Side-chain requirements for a minibinder against a Vibrio DUF3168 protein

The target was a DUF3168 domain-containing protein from Vibrio, possibly represented here by a single domain. The site spanned several strands, their neighbouring loops and one helical residue. All structures and binding outcomes described below were computed predictions, and none was measured experimentally.

Target sequence: MSEQLKAWIESLLDIKYQYSMGAWVDNETVQYMCAIYNMGGAPVDVDTRRPRFRILLVGPVNGRQFGATLLSDIELLIQESIDGTVPCGAAAIRAMTEPSGVGYTEENRPFVSVDFQLTY

Starting 91-residue minibinder: GLVRKKRYKLDGFSFILELEQDDEGNAWVMVVAFPASIPEDEPGDNYIQYMMMVLKKNPSEKEIDEIMSKDSEFIQRLMKGAKEIYEEENS

A model of the two together, with the target as the first chain:
């Protein structure tokens, strides 16, 4: 499901994020990164799976002014999850929380996160 | 998932710290920082988020306890960084 979630995100956003499945090693030459963390949601029932993923959008080093851009992209994903398409192979996608406020990494990059639950 | 949660107060700030790990064994610590005068369940939007990656994959339970200790270099650096960001954003 993580590859299908990546494709869904990539199809919706104009910025060409560098995608990472799981953790990434920081690279100063990469301005925008999208990390997709499998948060290990357990299957609820025998025939239904509800994995949870954390989407982390990360902006440029020393780019605090670009936090608003990340928030806009996260809001776009949330809106699509409410009334748009779903990732290939999923029956539903749902944001589990409001998007976080802009946070910061040790490299002084802005980040925003949201957790999505897929149903398939 | 969430592996360890700590709550510390330092220098007039409250810090809620969560160590999380993905299925590949990568770990990171997220902190929410806000003034200690604000109750931990009522910060609203008056907080900042800050994060640092744990460099070692698949840290053991003992290593996690050491990393998440209040006096560890890692946690001290994390809390200081978060406080500095908060002060810059609210000056």
């Amino acid at each position: 499901m993580s590859e299908q979630l990546k494709a869904w995100i990539e199809s919706l956003l104009d910025i060409k994020y560098q995608y990472s499945m799981g953790a990434w090693v920081d690279n100063e030459t990469v301005q925008y990164m999208c990390a997709i963390y499998n948060m290990g949601g357990a299957p609820v029932d025998v025939d239904t799976r509800r994995p949870r993923f954390r989407i982390l959008l990360v902006g440029p080093v020393n780019g605090r002014q670009f936090g608003a851009t990340l928030l806009s992209d996260i809001e776009l994903l949330i809106q699509e999850s409410i009334d748009g398409t779903v990732p290939c192979g999923a029956a539903a996608i749902r944001a589990m929380t409001e998007p976080s406020g802009v946070g910061y990494t040790e490299e002084n990059r802005p980040f925003v996160s949201v957790d999505f639950q897929l149903t398939y | 998932g969430l592996v360890r949660k700590k709550r510390y107060k330092l220098d007039g700030f409250s810090f809620i710290l969560e160590l999380e790990q993905d299925d590949e064994g990568n770990a990171w610590v997220m902190v929410v920082a806000f003034p200690a005068s604000i109750p931990e369940d009522e910060p609203g939007d008056n907080y900042i988020q800050y994060m640092m990656m744990v460099l070692k994959k698949n840290p053991s339970e003992k290593e996690i306890d050491e990393i998440m200790s209040k006096d560890s270099e890692f946690i001290q650096r994390l809390m200081k960084g978060a406080k500095e960001i908060y002060e810059e954003e609210n000056s």

In the starting model, the binder's fourth strand paired with the target backbone at Y104 and E106, while binder W28 and M30 rested on target Y37, M39 and F111. Salt bridges joined binder E20 to target R54, binder R77 to target E106, and binder E88 and E89 to target R64. Each step made one edit to the binder and was compared with the baseline, the best design up to that point.

Within the binder, the R77->Y edit greatly decreased predicted affinity for the target. R77, in the second helix, had formed a salt bridge with target E106, and the variant could not be placed with confidence. Tyrosine lacks the positive charge, so the lost pairing was a plausible cause.

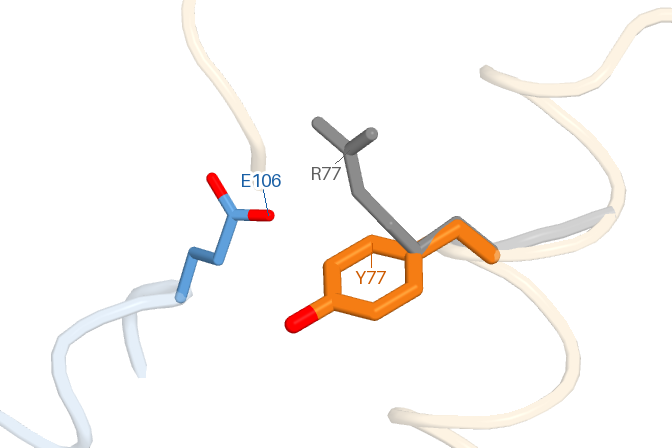
R77->Y beside target E106, overlaid on the earlier pose, with the old side chain gray, the new one orange and the target blue. In every panel, a dashed line is a polar contact in that particular model; the description keeps to bonds found in a majority of the models.

The V31->A edit was predicted to help binding greatly, and it entered the baseline. Neither side chain at this third-strand position made steady contact with the target. Elsewhere, binder M53 gained packing against target W24, and binder R77 against target E106. The smaller residue may have let the binder settle differently, but the contacts did not establish a mechanism.

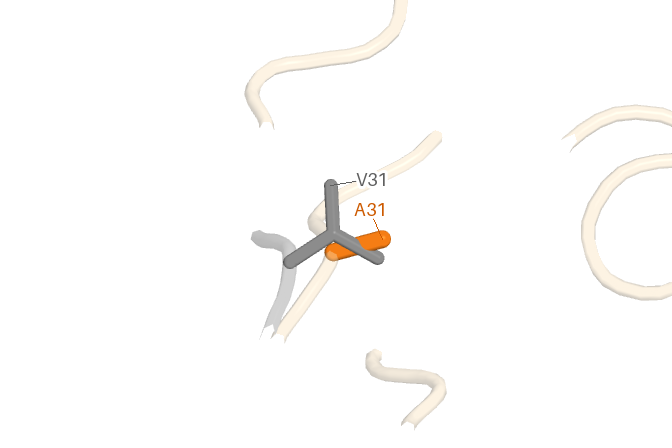
V31->A, with no target residue near enough to be drawn.

With E24->Q, predicted binding fell sharply. The binder's loop glutamate had only grazed target G22, and the glutamine grazed M21 and G22. The edit removed a negative charge, but such faint contacts did not explain the loss.

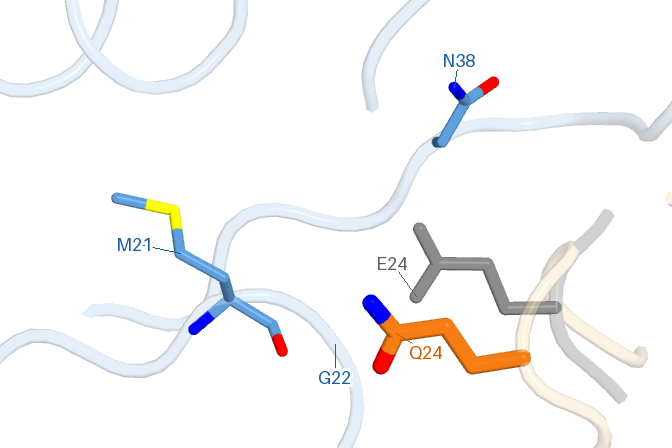
E24->Q near target M21, G22 and N38.

The Y50->F edit seemed to make little difference to predicted binding, and the baseline kept tyrosine. Both rings, on the binder's fourth strand, lay against target Y104, T105 and E106, suggesting that the hydroxyl contributed little.

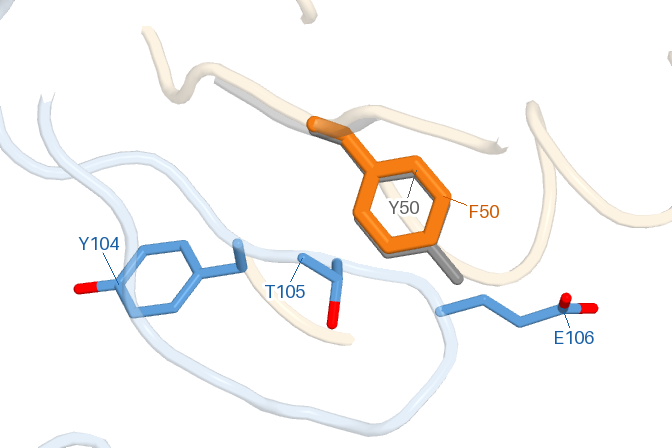
Y50->F beside target Y104, T105 and E106.

The M51->L edit decreased the binder's predicted affinity. On the same strand, M51 had packed against target L56, T105 and F111 and made backbone hydrogen bonds with Y104 and E106. Leucine kept all but the T105 contact. Although similarly hydrophobic, it is shorter and branched, and perhaps fitted the space less well.

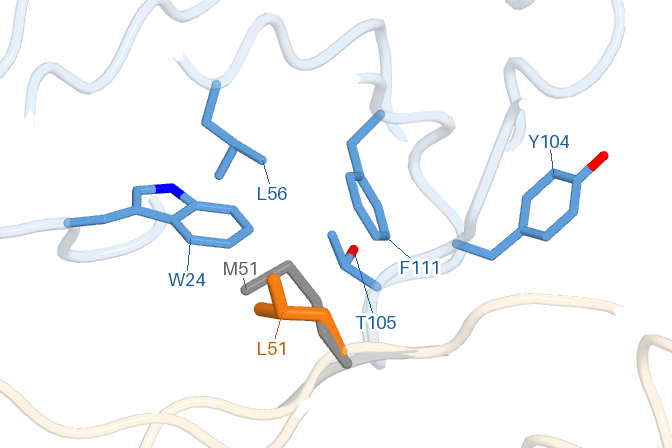
M51->L among target W24, L56, Y104, T105 and F111.

The Y50->T edit was predicted to hurt binding severely. Where tyrosine had covered target Y104, T105 and E106, threonine yielded no reliable pose. Since phenylalanine had been tolerated, the missing ring was the likely reason.

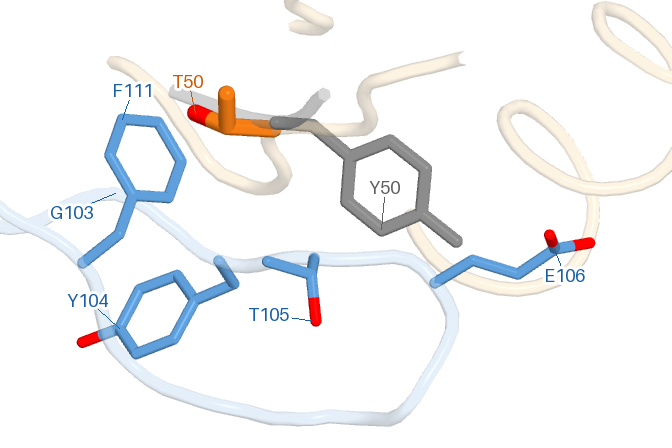
Y50->T overlaid on the earlier pose, near target G103, Y104, T105, E106 and F111.

For Q49->H, computed binding went down steeply. Q49, also on the binder's fourth strand, had hydrogen-bonded to the backbone of target G101 and paired backbone to backbone with Y104. Histidine merely packed against Y104. The pose shifted, binder N26 met target Y37, and binder Y50 moved from target Y104, T105 and E106 to S100 and G103. Glutamine's flexible amide may have helped hold the strand in register.

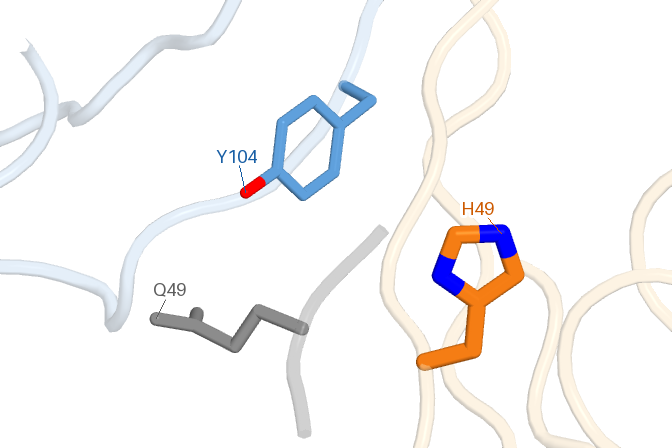
Q49->H beside target Y104, with the old binder overlaid on the new pose.

The N26->Q edit appeared to hurt predicted binding. Asparagine, on the binder's third strand, had rested against target A23, whereas glutamine only brushed G22, A23 and Y37. The extra methylene probably spoiled a close fit.

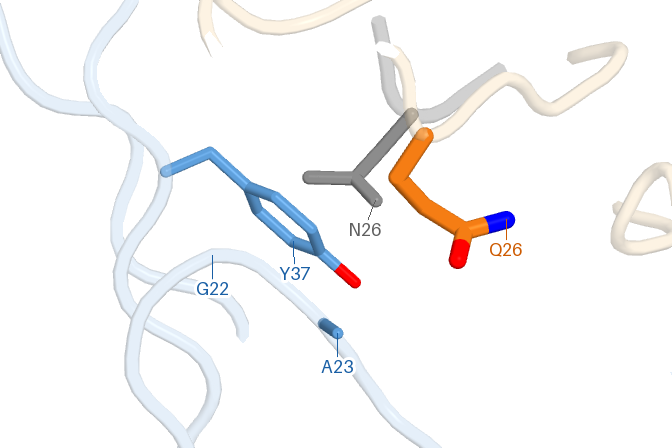
N26->Q near target G22, A23 and Y37.

The Y50->D edit lowered modelled affinity by a large margin. The ring that had lain on target Y104, T105 and E106 was gone, and no dependable pose emerged. Repulsion from E106 may have contributed, but uncharged threonine had also fared badly, so loss of the ring was the simpler reading.

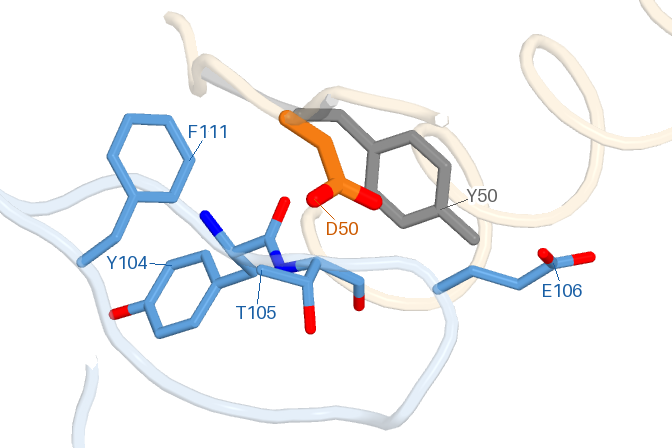
Y50->D overlaid on the earlier pose, near target Y104, T105, E106 and F111.

The M52->E edit was predicted to harm binding greatly. This fourth-strand methionine had packed against target E106, and with glutamate the binder's placement became uncertain. The edit presumably exchanged useful packing for two like charges in close proximity.

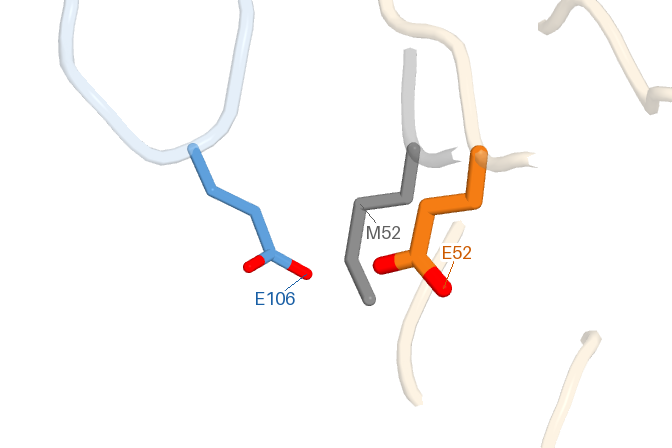
M52->E beside target E106.

With D22->G, predicted binding declined. The aspartate, on the binder's second strand, had leaned on target Y37, while glycine scarcely reached target G22 and A23. Binder D23 lost its backbone bond to target N38, and binder W28 and M51 lost contact with target M39 and T105, respectively. New contacts, including a hydrogen bond from binder E20 to target Y37, evidently did not compensate. Glycine's flexibility may have loosened the adjoining loop.

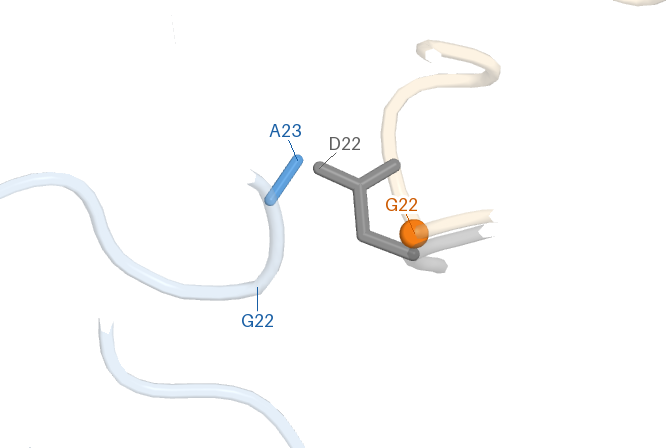
D22->G near target G22 and A23, with the old binder overlaid on the new pose.

The Q49->L edit seemed to hurt badly in the prediction. Like histidine, leucine packed against target Y104 but lost the bonds to G101 and Y104. Binder Y50 gave up its usual packing, moved onto target G103 and took over the backbone pairing with Y104, while binder Y47 bonded to the backbone of target V102. This again suggested a slipped strand register.

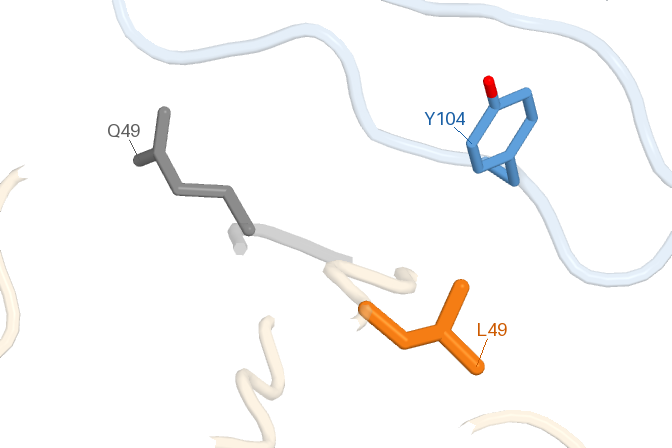
Q49->L beside target Y104, with the old binder overlaid on the new pose.

The D23->L edit increased the binder's predicted affinity and was carried forward. The loop aspartate had packed against target N38 and hydrogen-bonded to the backbones of N38 and G40. Leucine lost the G40 bond, kept the backbone pairing with N38, and packed across N38, M39 and G40. Broader nonpolar contact apparently outweighed the polar bond.

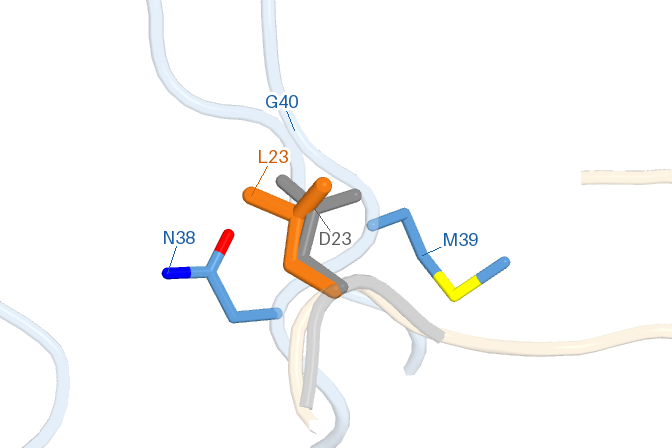
D23->L against target N38, M39 and G40.

The M51->H edit was predicted to weaken binding greatly. Histidine preserved the backbone bonds to target Y104 and E106 and the contact with F111, but lost L56 and T105. A rigid, polar ring probably suited this largely hydrophobic patch poorly.

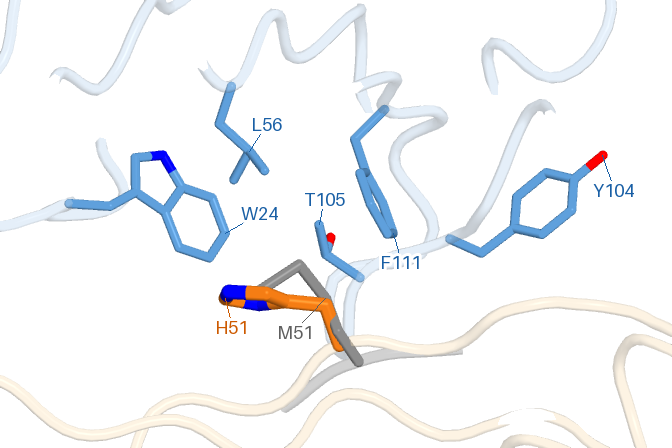
M51->H among target W24, L56, Y104, T105 and F111.

For M53->Q, computed binding went up, and the edit joined the baseline. In the preceding baseline, this fourth-strand methionine had packed against target A23. Glutamine contacted both A23 and W24 and hydrogen-bonded to the W24 backbone. Binder N26 exchanged its packing on target A23 for a hydrogen bond to that residue's backbone, and binder M51 traded target T105 for W24. An amide of similar length seemingly retained the packing while satisfying an exposed backbone group.

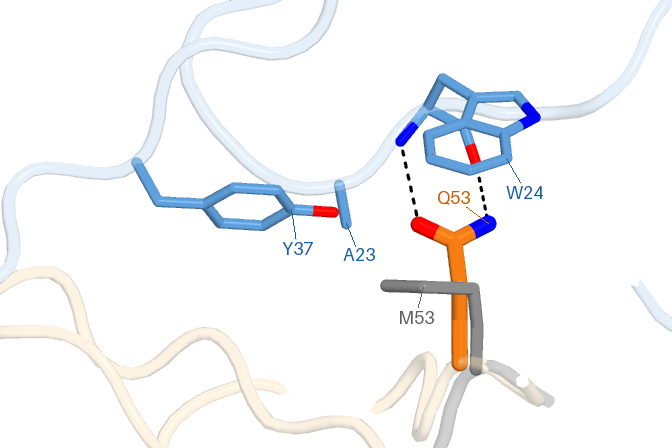
M53->Q near target A23, W24 and Y37.

The M51->V edit appeared to hurt predicted binding severely. Valine touched target T105 and F111 but lost W24, L56 and the backbone bond to E106, and binder N26 lost its bond to target A23. Reach seemed to matter more than touching T105: leucine, which still met L56, had cost less than histidine or valine, which did not.

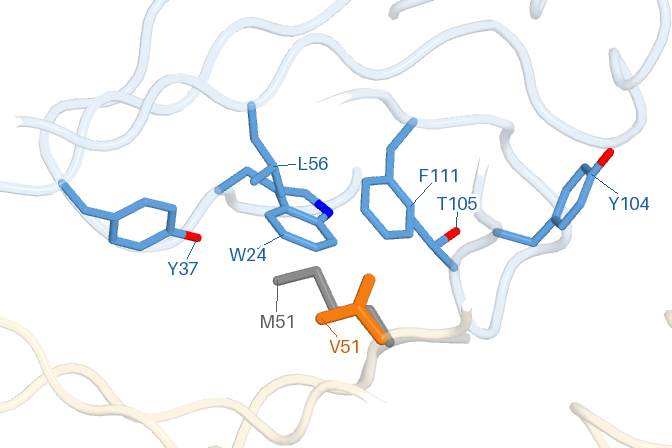
M51->V among target W24, Y37, L56, Y104, T105 and F111.

The best design overall combined V31->A, D23->L and M53->Q. It was predicted to bind far better than the starting design, and its interface was modelled with confidence.

Final sequence: GLVRKKRYKLDGFSFILELEQDLEGNAWVMAVAFPASIPEDEPGDNYIQYMMQVLKKNPSEKEIDEIMSKDSEFIQRLMKGAKEIYEEENS

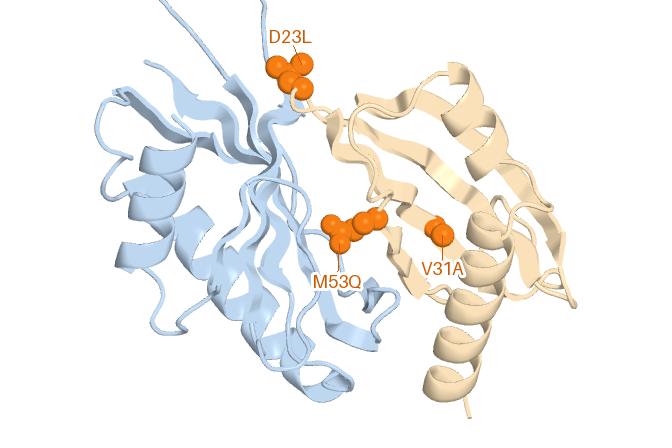
The final complex, with the target pale blue, the binder pale orange and the side chains that differed from the start as orange spheres.

The predictions favored a binder whose fourth strand paired with target Y104 and E106. Along that binder strand, they preferred glutamine at 49 to bond with target G101, an aromatic ring at 50, a long, flexible methionine at 51 to reach target W24, L56 and F111, methionine over glutamate at 52, and glutamine at 53 to meet the target W24 backbone. Elsewhere in the binder, they favored aspartate at 22 against target Y37, leucine at 23 over target N38 to G40, a short amide at 26 beside target A23, and arginine at 77 opposite target E106. Alanine at 31 and glutamate at 24 were preferred for reasons the contacts left unclear. Binder W28, M30, I85 and the acidic E20, E88 and E89 also lay in the interface but were not varied.

The predictions disfavored small polar residues at binder position 50, branched or polar replacements at 51, glycine at 22, edits at 49 that displaced the strand, and added negative or lost positive charge beside target E106.